# Editing a nanobody against a RelE/ParE family toxin

Our target is a type II toxin-antitoxin system RelE/ParE family toxin from an Anaerolineae bacterium. Every structure here is a computer model, and every effect on binding is an estimate from such models that no experiment has yet tested.

Target sequence: MAGYKVVLSKRASKGLARLSPAARRTAEQVIETYLTTTPLTPIPGKTKRLRGKLAYLMQYDLSYGDRLWYWVDQAEHKVYIEYIGPHP

Starting nanobody, with residues numbered straight along the chain: QVQLVESGGGSVQAGGSLRLSCAASGSFSDDYTVGWFRQAPGKEREGVAALLLGFDEPYYADSVKGRFTVSLDNAKNTVYLQMNSLKPEDTALYYCAAIDKPNPRKLSTSGYDYWGQGTQVTVSA

Computed backbone of the complex, before any changes:
Amino acid sequence: MAGYKVVLSKRASKGLARLSPAARRTAEQVIETYLTTTPLTPIPGKTKRLRGKLAYLMQYDLSYGDRLWYWVDQAEHKVYIEYIGPHP
Amino acid sequence: QVQLVESGGGSVQAGGSLRLSCAASGSFSDDYTVGWFRQAPGKEREGVAALLLGFDEPYYADSVKGRFTVSLDNAKNTVYLQMNSLKPEDTALYYCAAIDKPNPRKLSTSGYDYWGQGTQVTVSA
Repeated sequence: MAGYKVVLSKRASKGLARLSPAARRTAEQVIETYLTTTPLTPIPGKTKRLRGKLAYLMQYDLSYGDRLWYWVDQAEHKVYIEYIGPHP
Repeated sequence: QVQLVESGGGSVQAGGSLRLSCAASGSFSDDYTVGWFRQAPGKEREGVAALLLGFDEPYYADSVKGRFTVSLDNAKNTVYLQMNSLKPEDTALYYCAAIDKPNPRKLSTSGYDYWGQGTQVTVSA
């Protein structure tokens, strides 16, 4: 039941494919559940807004130092994922 | 640090088609958003279409949806606007615009840093 459509950048798609199997399953679950349904609701200890020129991005902390960077277009009901992977 | 040059404008009869090109002399990265805008004499510049390059994700104004298509040719560093089923109200000076980040304000002129000089499209009844 999709409230939001999730769109991955080319960079994020490659990053997802490079994750370990366990990390990839976690990222896919976050995409299919949290990002599709309630992407604007902060999750303490999991989500935070980035700083500086990246302040338009939210970070979702995946396991083992991997993260997912995203922004939400409320008007279009879309979530854009710019990056998936370790700390850049 | 891109320069944008539009081409492909011209005169056509209503119902006709044109394809506009926006060639960049610098580099587009996947972070760029490219937009097409238009301005008829005496009117404000309005957004027509936009493309988030890193996502290959297009956006369209309601007035052109279904008739216009924006696309990217990575090899040529060029963005196209295919305009089909043209109407006299599509007559305008068309501008290509760009910014080196995803632009959530897609069709707003204030969201773009770089602008071309424009190419004229004239659609006769």

1. We begin in CDR2 of the nanobody with a single edit, F55Y. The mutant is more likely to bind than the starting design, by the model. In the starting design, Phe55 lies against a mostly greasy patch of the target: Val7, Leu8, Ser9, Tyr80, Ile81 and the side of Glu82. Tyr55 keeps all of those neighbors and adds hydrogen bonds to the target's Trp71 and Glu82. The likely reason is that tyrosine keeps the aromatic ring and brings a hydroxyl, which gives the polar groups at the edge of this patch a partner. F55Y is carried forward, so the working design now has Tyr55.

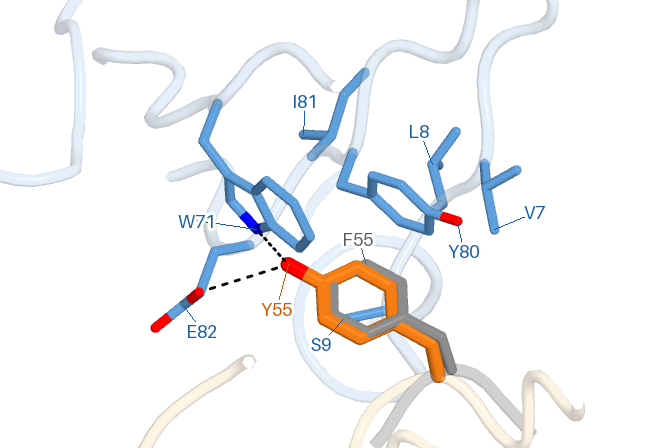
Close-up of F55Y, with the old side chain in gray, the new one in orange and the target's Val7, Leu8, Ser9, Trp71, Tyr80, Ile81 and Glu82 in blue. Dashes in these pictures mark polar contacts in a single prediction; the description keeps to bonds found in a majority of the models.

2. The next mutant combines S29G in CDR1 with P104A + K106R in CDR3. It scores above the working design, a plain predicted gain. Residue 29 has no steady contact before or after. Pro104 rests on the target's Trp71, while Ala104 keeps only light contact with Trp71 and Asp73. Lys106 forms a salt bridge with the target's Asp73; Arg106 keeps it and adds a hydrogen bond to Tyr80. Elsewhere, the nanobody's Asp30 loses its salt bridge with the target's Lys10. Arginine can form more hydrogen bonds than lysine, which may help here, but the three edits arrive together and none can claim the credit. All three are carried forward.

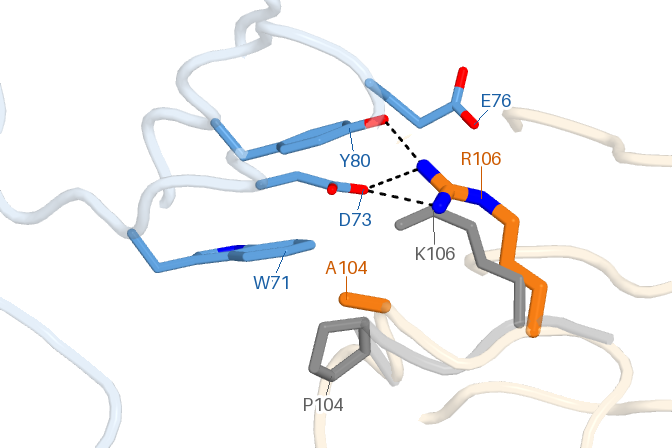
Close-up of K106R and P104A, with the target's Trp71, Asp73, Glu76 and Tyr80.

3. Now V34L in CDR1, L53V in CDR2 and T109V in CDR3. The model sees no real change in binding, and the working design stays as it is. Residues 34 and 109 have no steady target contact with either side chain. At position 53, the backbone of Leu53 hydrogen-bonds to the target's Lys10, and that bond is gone with Val53. The nanobody's Asp31 also moves close to the target's Glu82, where two negative charges should repel. Neither change shows up in the ranking, and the contacts don't tell us what makes up for them.

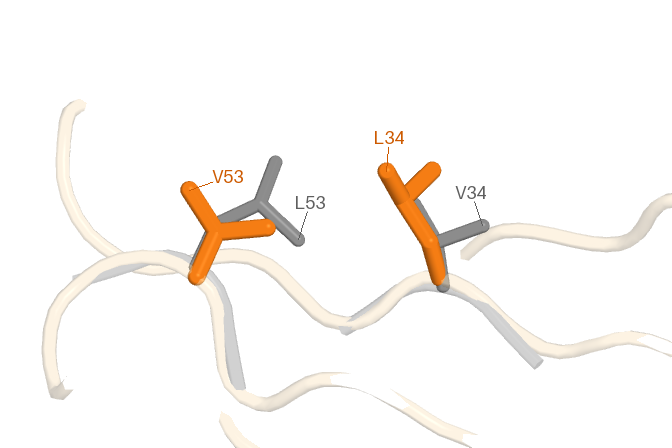
Close-up of L53V and V34L, where no target residue is close enough to be drawn.

4. This mutant carries one edit in CDR1, D31N. Its predicted binding is level with the working design, and the edit is not kept. Asp31 sits at the fringe, just within reach of the target's Tyr56 and Glu82, and Asn31 sits there in the same way. The swap removes a negative charge close to the negative Glu82, which could have been a relief. Contact this slight probably gives the charge little influence.

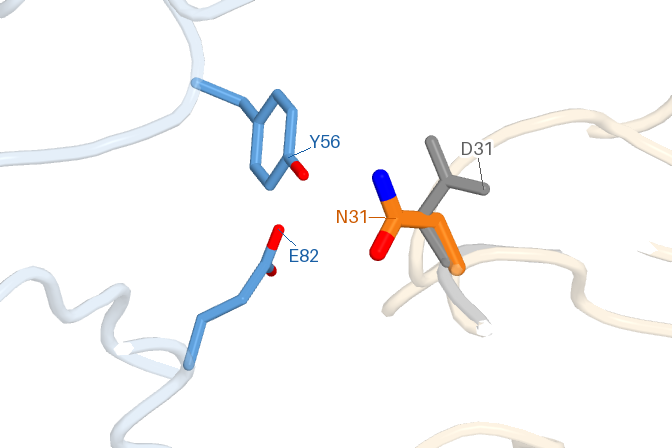
Close-up of D31N, with the target's Tyr56 and Glu82.

5. Here we have L53F in CDR2 with P102R + R106K in CDR3. Together they are expected to reduce affinity by a large margin, so the working design stands. Phe53 loses the backbone hydrogen bond to the target's Lys10. Pro102, which lies against Tyr56 and Trp71 of the target, gives way to Arg102, which leaves Trp71 but gains a salt bridge with Glu82 and a backbone hydrogen bond to Tyr56. Lys106 holds the salt bridge with Asp73 but drops the hydrogen bond to Tyr80. On paper the new contacts look respectable. They don't explain so large a loss, and the trio can't be pulled apart.

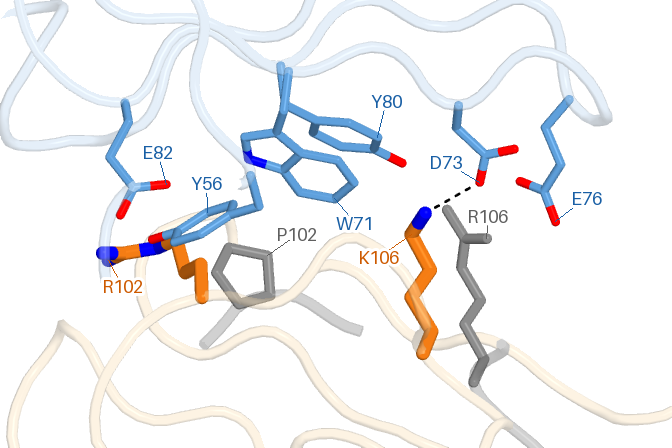
Close-up of P102R and R106K, with the target's Tyr56, Trp71, Asp73, Glu76, Tyr80 and Glu82.

6. A single edit in CDR2 follows, G54N. It is expected to hurt, and Gly54 stays. The backbone of residue 54 hydrogen-bonds to the backbone of the target's Lys10, and this bond survives the edit. Asn54 even gains contact with Ser9. The contact list therefore gives no reason for the loss. One possibility is that a larger, polar side chain carries a cost in this tight spot that the list doesn't capture.

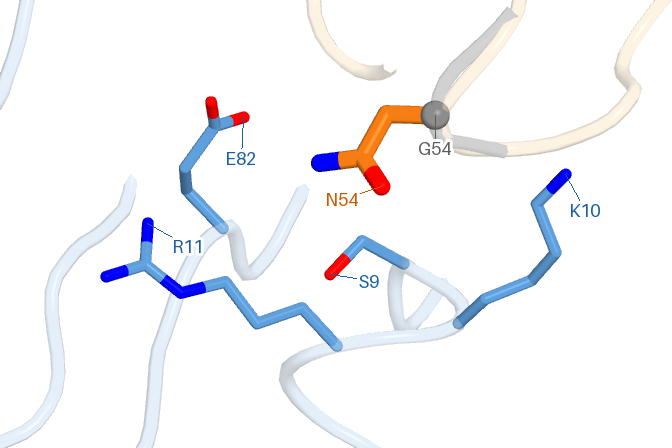
Close-up of G54N, with the target's Ser9, Lys10, Arg11 and Glu82.

7. Next comes L53Y in CDR2 with D100N + K101G in CDR3. This mutant is far less likely to bind, by the model, and nothing is carried forward. In the working design, Leu53 has its backbone bond to Lys10, Asp100 forms a salt bridge with the target's Lys53, and Lys101 lies against the target's Tyr56. For the mutant, the model can't settle on a way to dock, so there are no new contacts to compare. Asparagine has no charge to offer Lys53, and glycine has no side chain to cover Tyr56. Either loss could contribute, as could the edit at 53.

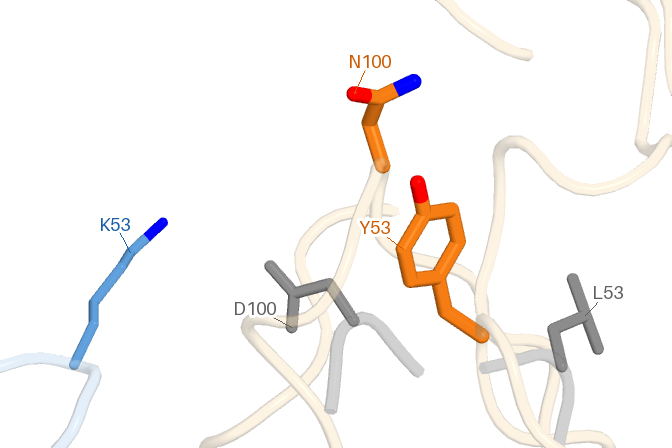
Close-up of L53Y and D100N, with the target's Lys53.

8. Y55T in CDR2 now joins D100Y + P102Q in CDR3. The result is a large predicted loss, and the working design is unchanged. Tyr55 is the residue on the greasy patch, with hydrogen bonds to the target's Trp71 and Glu82. Asp100 pairs with Lys53, and Pro102 covers Tyr56 and Trp71. Again the model finds no dependable placement for the mutant. Threonine is much smaller than tyrosine and has no ring, so it probably fills the patch poorly, though the other two edits may matter just as much.

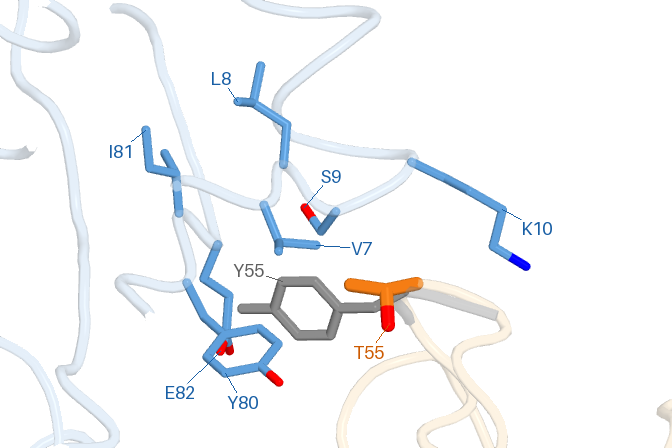
Close-up of Y55T, with the variant laid onto the earlier design's pose and the target's Val7, Leu8, Ser9, Lys10, Tyr80, Ile81 and Glu82.

9. One edit in CDR3, P102G. The mutant scores below the working design, so Pro102 remains. Pro102 lies against two aromatic residues of the target, Tyr56 and Trp71, and Gly102 has no steady contact with either. Arg106 picks up some contact with Tyr80, evidently not enough to compensate. Because this edit stands alone, the inference is fairly direct: removing the side chain leaves those two rings uncovered.

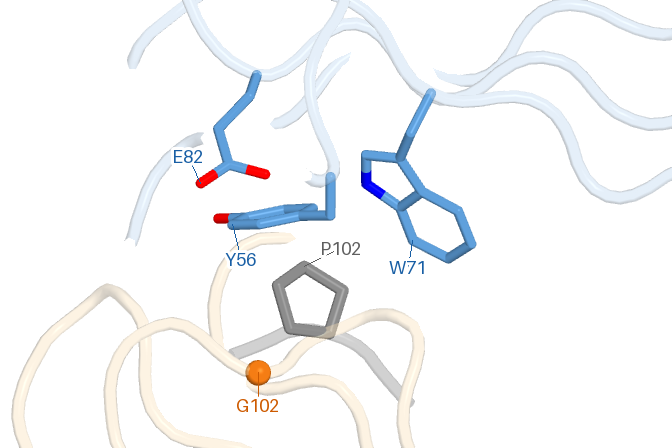
Close-up of P102G, with the target's Tyr56, Trp71 and Glu82.

10. This time it is D31H in CDR1 with D100F + K101W in CDR3. The set is expected to weaken binding badly, and it is dropped. His31 does gain a hydrogen bond to the target's Glu82, but Tyr55 loses its own bond to that same residue. Phe100 can't replace the salt bridge with Lys53, since it has no charge. Trp101, for all its size, makes no steady contact where Lys101 lies against Tyr56. The gain at Glu82 looks small beside those losses, though we can't say which edit does the most harm.

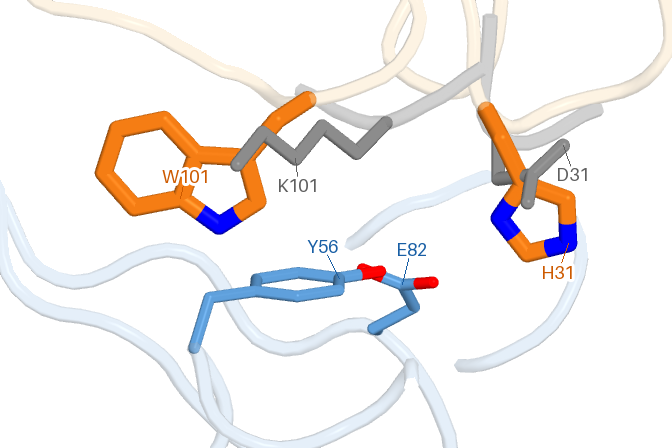
Close-up of D31H and K101W, with the target's Tyr56 and Glu82.

11. Y55W + E57Q in CDR2 and R106Y in CDR3 make the next mutant. It is a predicted loss, and the working design holds. Trp55 covers the whole greasy patch and Trp71 besides, and its side chain hydrogen-bonds to the backbone of Val7 and Ile81. It gives up Tyr55's bonds to Trp71 and Glu82. Gln57 still touches Tyr80 but loses the salt bridge with the target's Lys78. Tyr106 keeps a hydrogen bond to Asp73 in place of a salt bridge, and the backbone bond from Leu53 to Lys10 disappears. Two charge pairs traded for neutral contacts may outweigh the broader ring, but the edits are not separated.

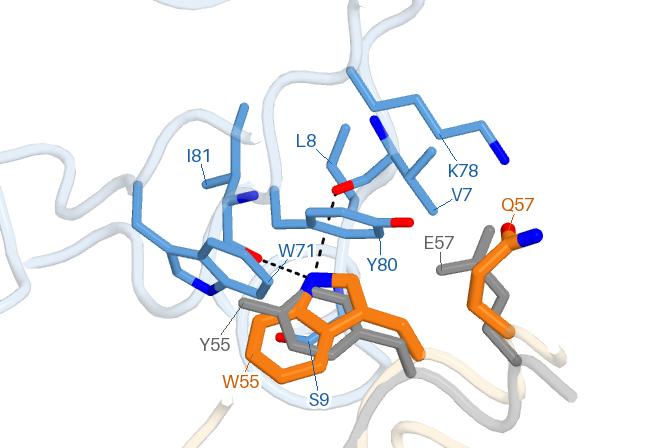
Close-up of Y55W and E57Q, with the target's Val7, Leu8, Ser9, Trp71, Lys78, Tyr80 and Ile81.

12. Now L53I + G54N in CDR2 with D100N in CDR3. The model predicts a steep drop in binding, so none of them is kept. Ile53 keeps only a faint touch on Lys10 in place of the backbone bond. Asn54 retains its backbone bond to Lys10, as before. Asn100 loses the salt bridge with the target's Lys53, as expected for a neutral side chain. G54N alone costs less than this, so L53I, D100N or the combination presumably adds to the damage.

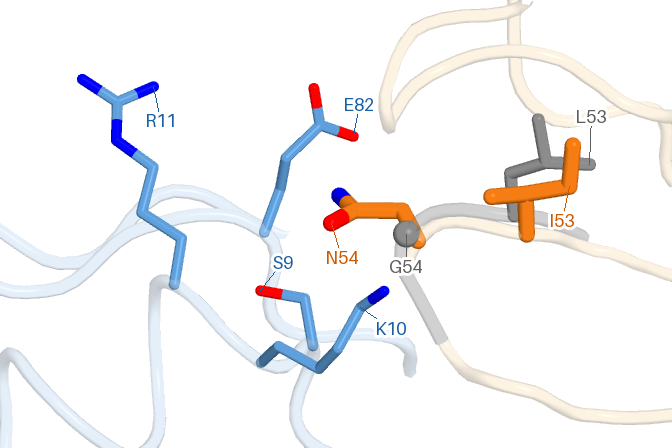
Close-up of G54N and L53I, with the target's Ser9, Lys10, Arg11 and Glu82.

13. E57K in CDR2 goes in with A104S + T109V in CDR3. Predicted affinity stays about where it was, and the working design is kept. That may surprise us, because Glu57 has a salt bridge with the target's Lys78 and Lys57 puts two positive charges near each other. Leu52 and Arg106 also lose their contacts with Tyr80. In return, Arg106 gains a salt bridge with the target's Glu76, which may offset the loss. Residue 104 touches the target only lightly either way, and residue 109 not at all.

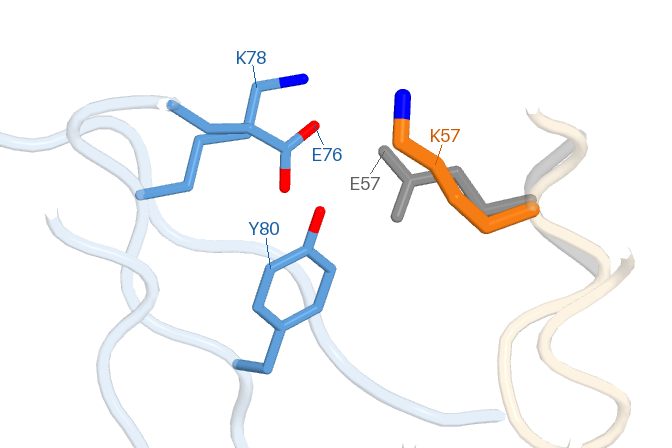
Close-up of E57K, with the target's Glu76, Lys78 and Tyr80.

14. A lone edit in CDR2, L53D. It is expected to hurt badly, and Leu53 stays. The backbone bond to Lys10 is lost, and Asp31 again sits near Glu82 with like charge. Yet the L53V mutant shows both of those changes with no predicted penalty, so they can't be the full story. What sets this mutant apart is a charged side chain in place of a greasy one, and that is the likelier culprit.

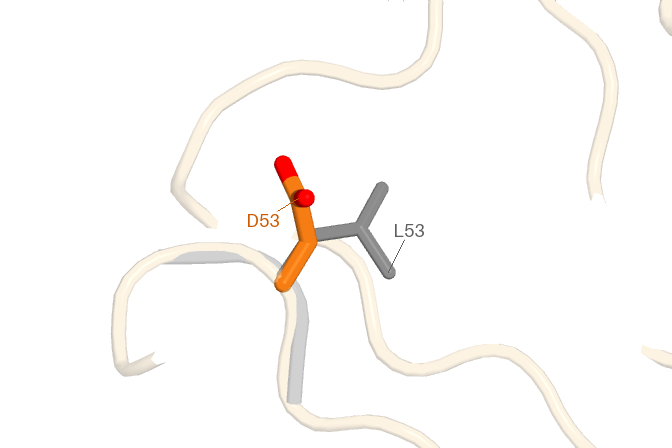
Close-up of L53D, where no target residue is close enough to be drawn.

15. G54A in CDR2 is paired with N103T + T109V in CDR3. This mutant is a plain predicted gain over the working design. Ala54 keeps the backbone bond to Lys10 and adds very little bulk. Thr103 makes light contact with the target's Trp71, where Asn103 had none, and Ala104 now rests against Asp73. Asp31 comes close to Glu82, a mildly unfavorable pairing. These are small shifts, and they don't show which edit deserves the credit. All three are carried forward.

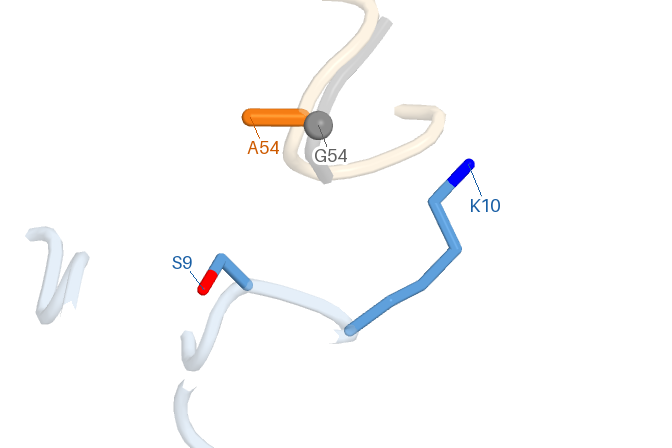
Close-up of G54A, with the target's Ser9 and Lys10.

16. Finally, L52W + Y55F in CDR2 with P102A in CDR3. The mutant falls far below the working design in predicted binding, and its edits are discarded. Leu52 rests on the target's Trp71 and Tyr80, Tyr55 fills the greasy patch, and Pro102 covers Tyr56 and Trp71. With all three changed, the model has no reliable docked arrangement to show. Y55F gives up the hydroxyl gained at the outset, but the starting design docks with Phe55, so that edit alone is unlikely to account for the collapse.

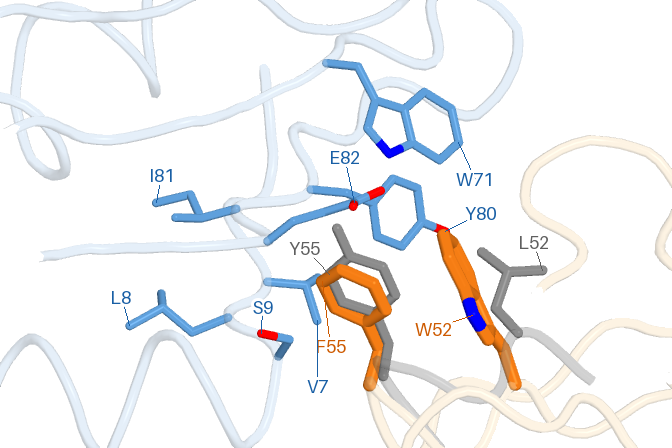
Close-up of Y55F and L52W, with the target's Val7, Leu8, Ser9, Trp71, Tyr80, Ile81 and Glu82.

The best design overall is therefore the mutant from paragraph 15. It carries F55Y, S29G, P104A, K106R, G54A, N103T and T109V, and the model places it far above the starting design.

Final sequence: QVQLVESGGGSVQAGGSLRLSCAASGSFGDDYTVGWFRQAPGKEREGVAALLLAYDEPYYADSVKGRFTVSLDNAKNTVYLQMNSLKPEDTALYYCAAIDKPTARRLSVSGYDYWGQGTQVTVSA

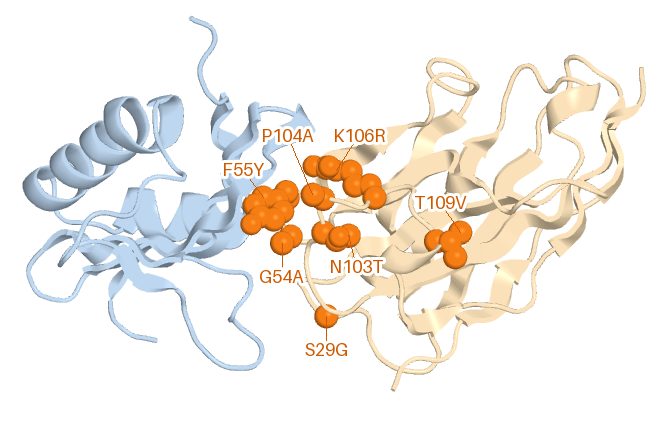
The whole final complex, with the target in pale blue, the nanobody in pale orange and the side chains that differ from the start as orange spheres.

So what does this target want from a binder, as far as the predictions go? They favor an aromatic residue with a hydroxyl at position 55, lying on the patch from Val7 to Ser9 and Tyr80 to Ile81 while bonding to Trp71 and Glu82. Tyrosine beats phenylalanine in the one clean comparison; tryptophan and threonine appear only in losing groups.

Beside it, position 54 favors something small: asparagine alone hurts, while alanine belongs to a winning group. Position 53 favors leucine. Valine is tolerated in its group, but aspartate alone is costly, and phenylalanine, tyrosine and isoleucine all sit in groups that fall far behind. Leucine also looks sensible at 52, against Trp71 and Tyr80, though only one grouped edit tests it.

In CDR3, proline at 102 covers Tyr56 and Trp71. Glycine alone is worse there, and arginine, glutamine and alanine all come in losing groups. A positive charge at 106 suits Asp73, with arginine also reaching Tyr80. Asp100 and Lys101 are best left alone, since every group that changes them loses heavily, but no edit isolates either one, and the Asp100 pairing with Lys53 is absent from the final model.

Some positions are forgiving. Asn31 matches Asp31, and Glu57, despite its salt bridge with Lys78, can become lysine in a group that breaks even. The main things to avoid are a charge at 53, extra bulk at 54 and an empty space at 102. Contacts alone don't settle the matter, either: the Arg102 mutant gains a salt bridge and still ranks far lower.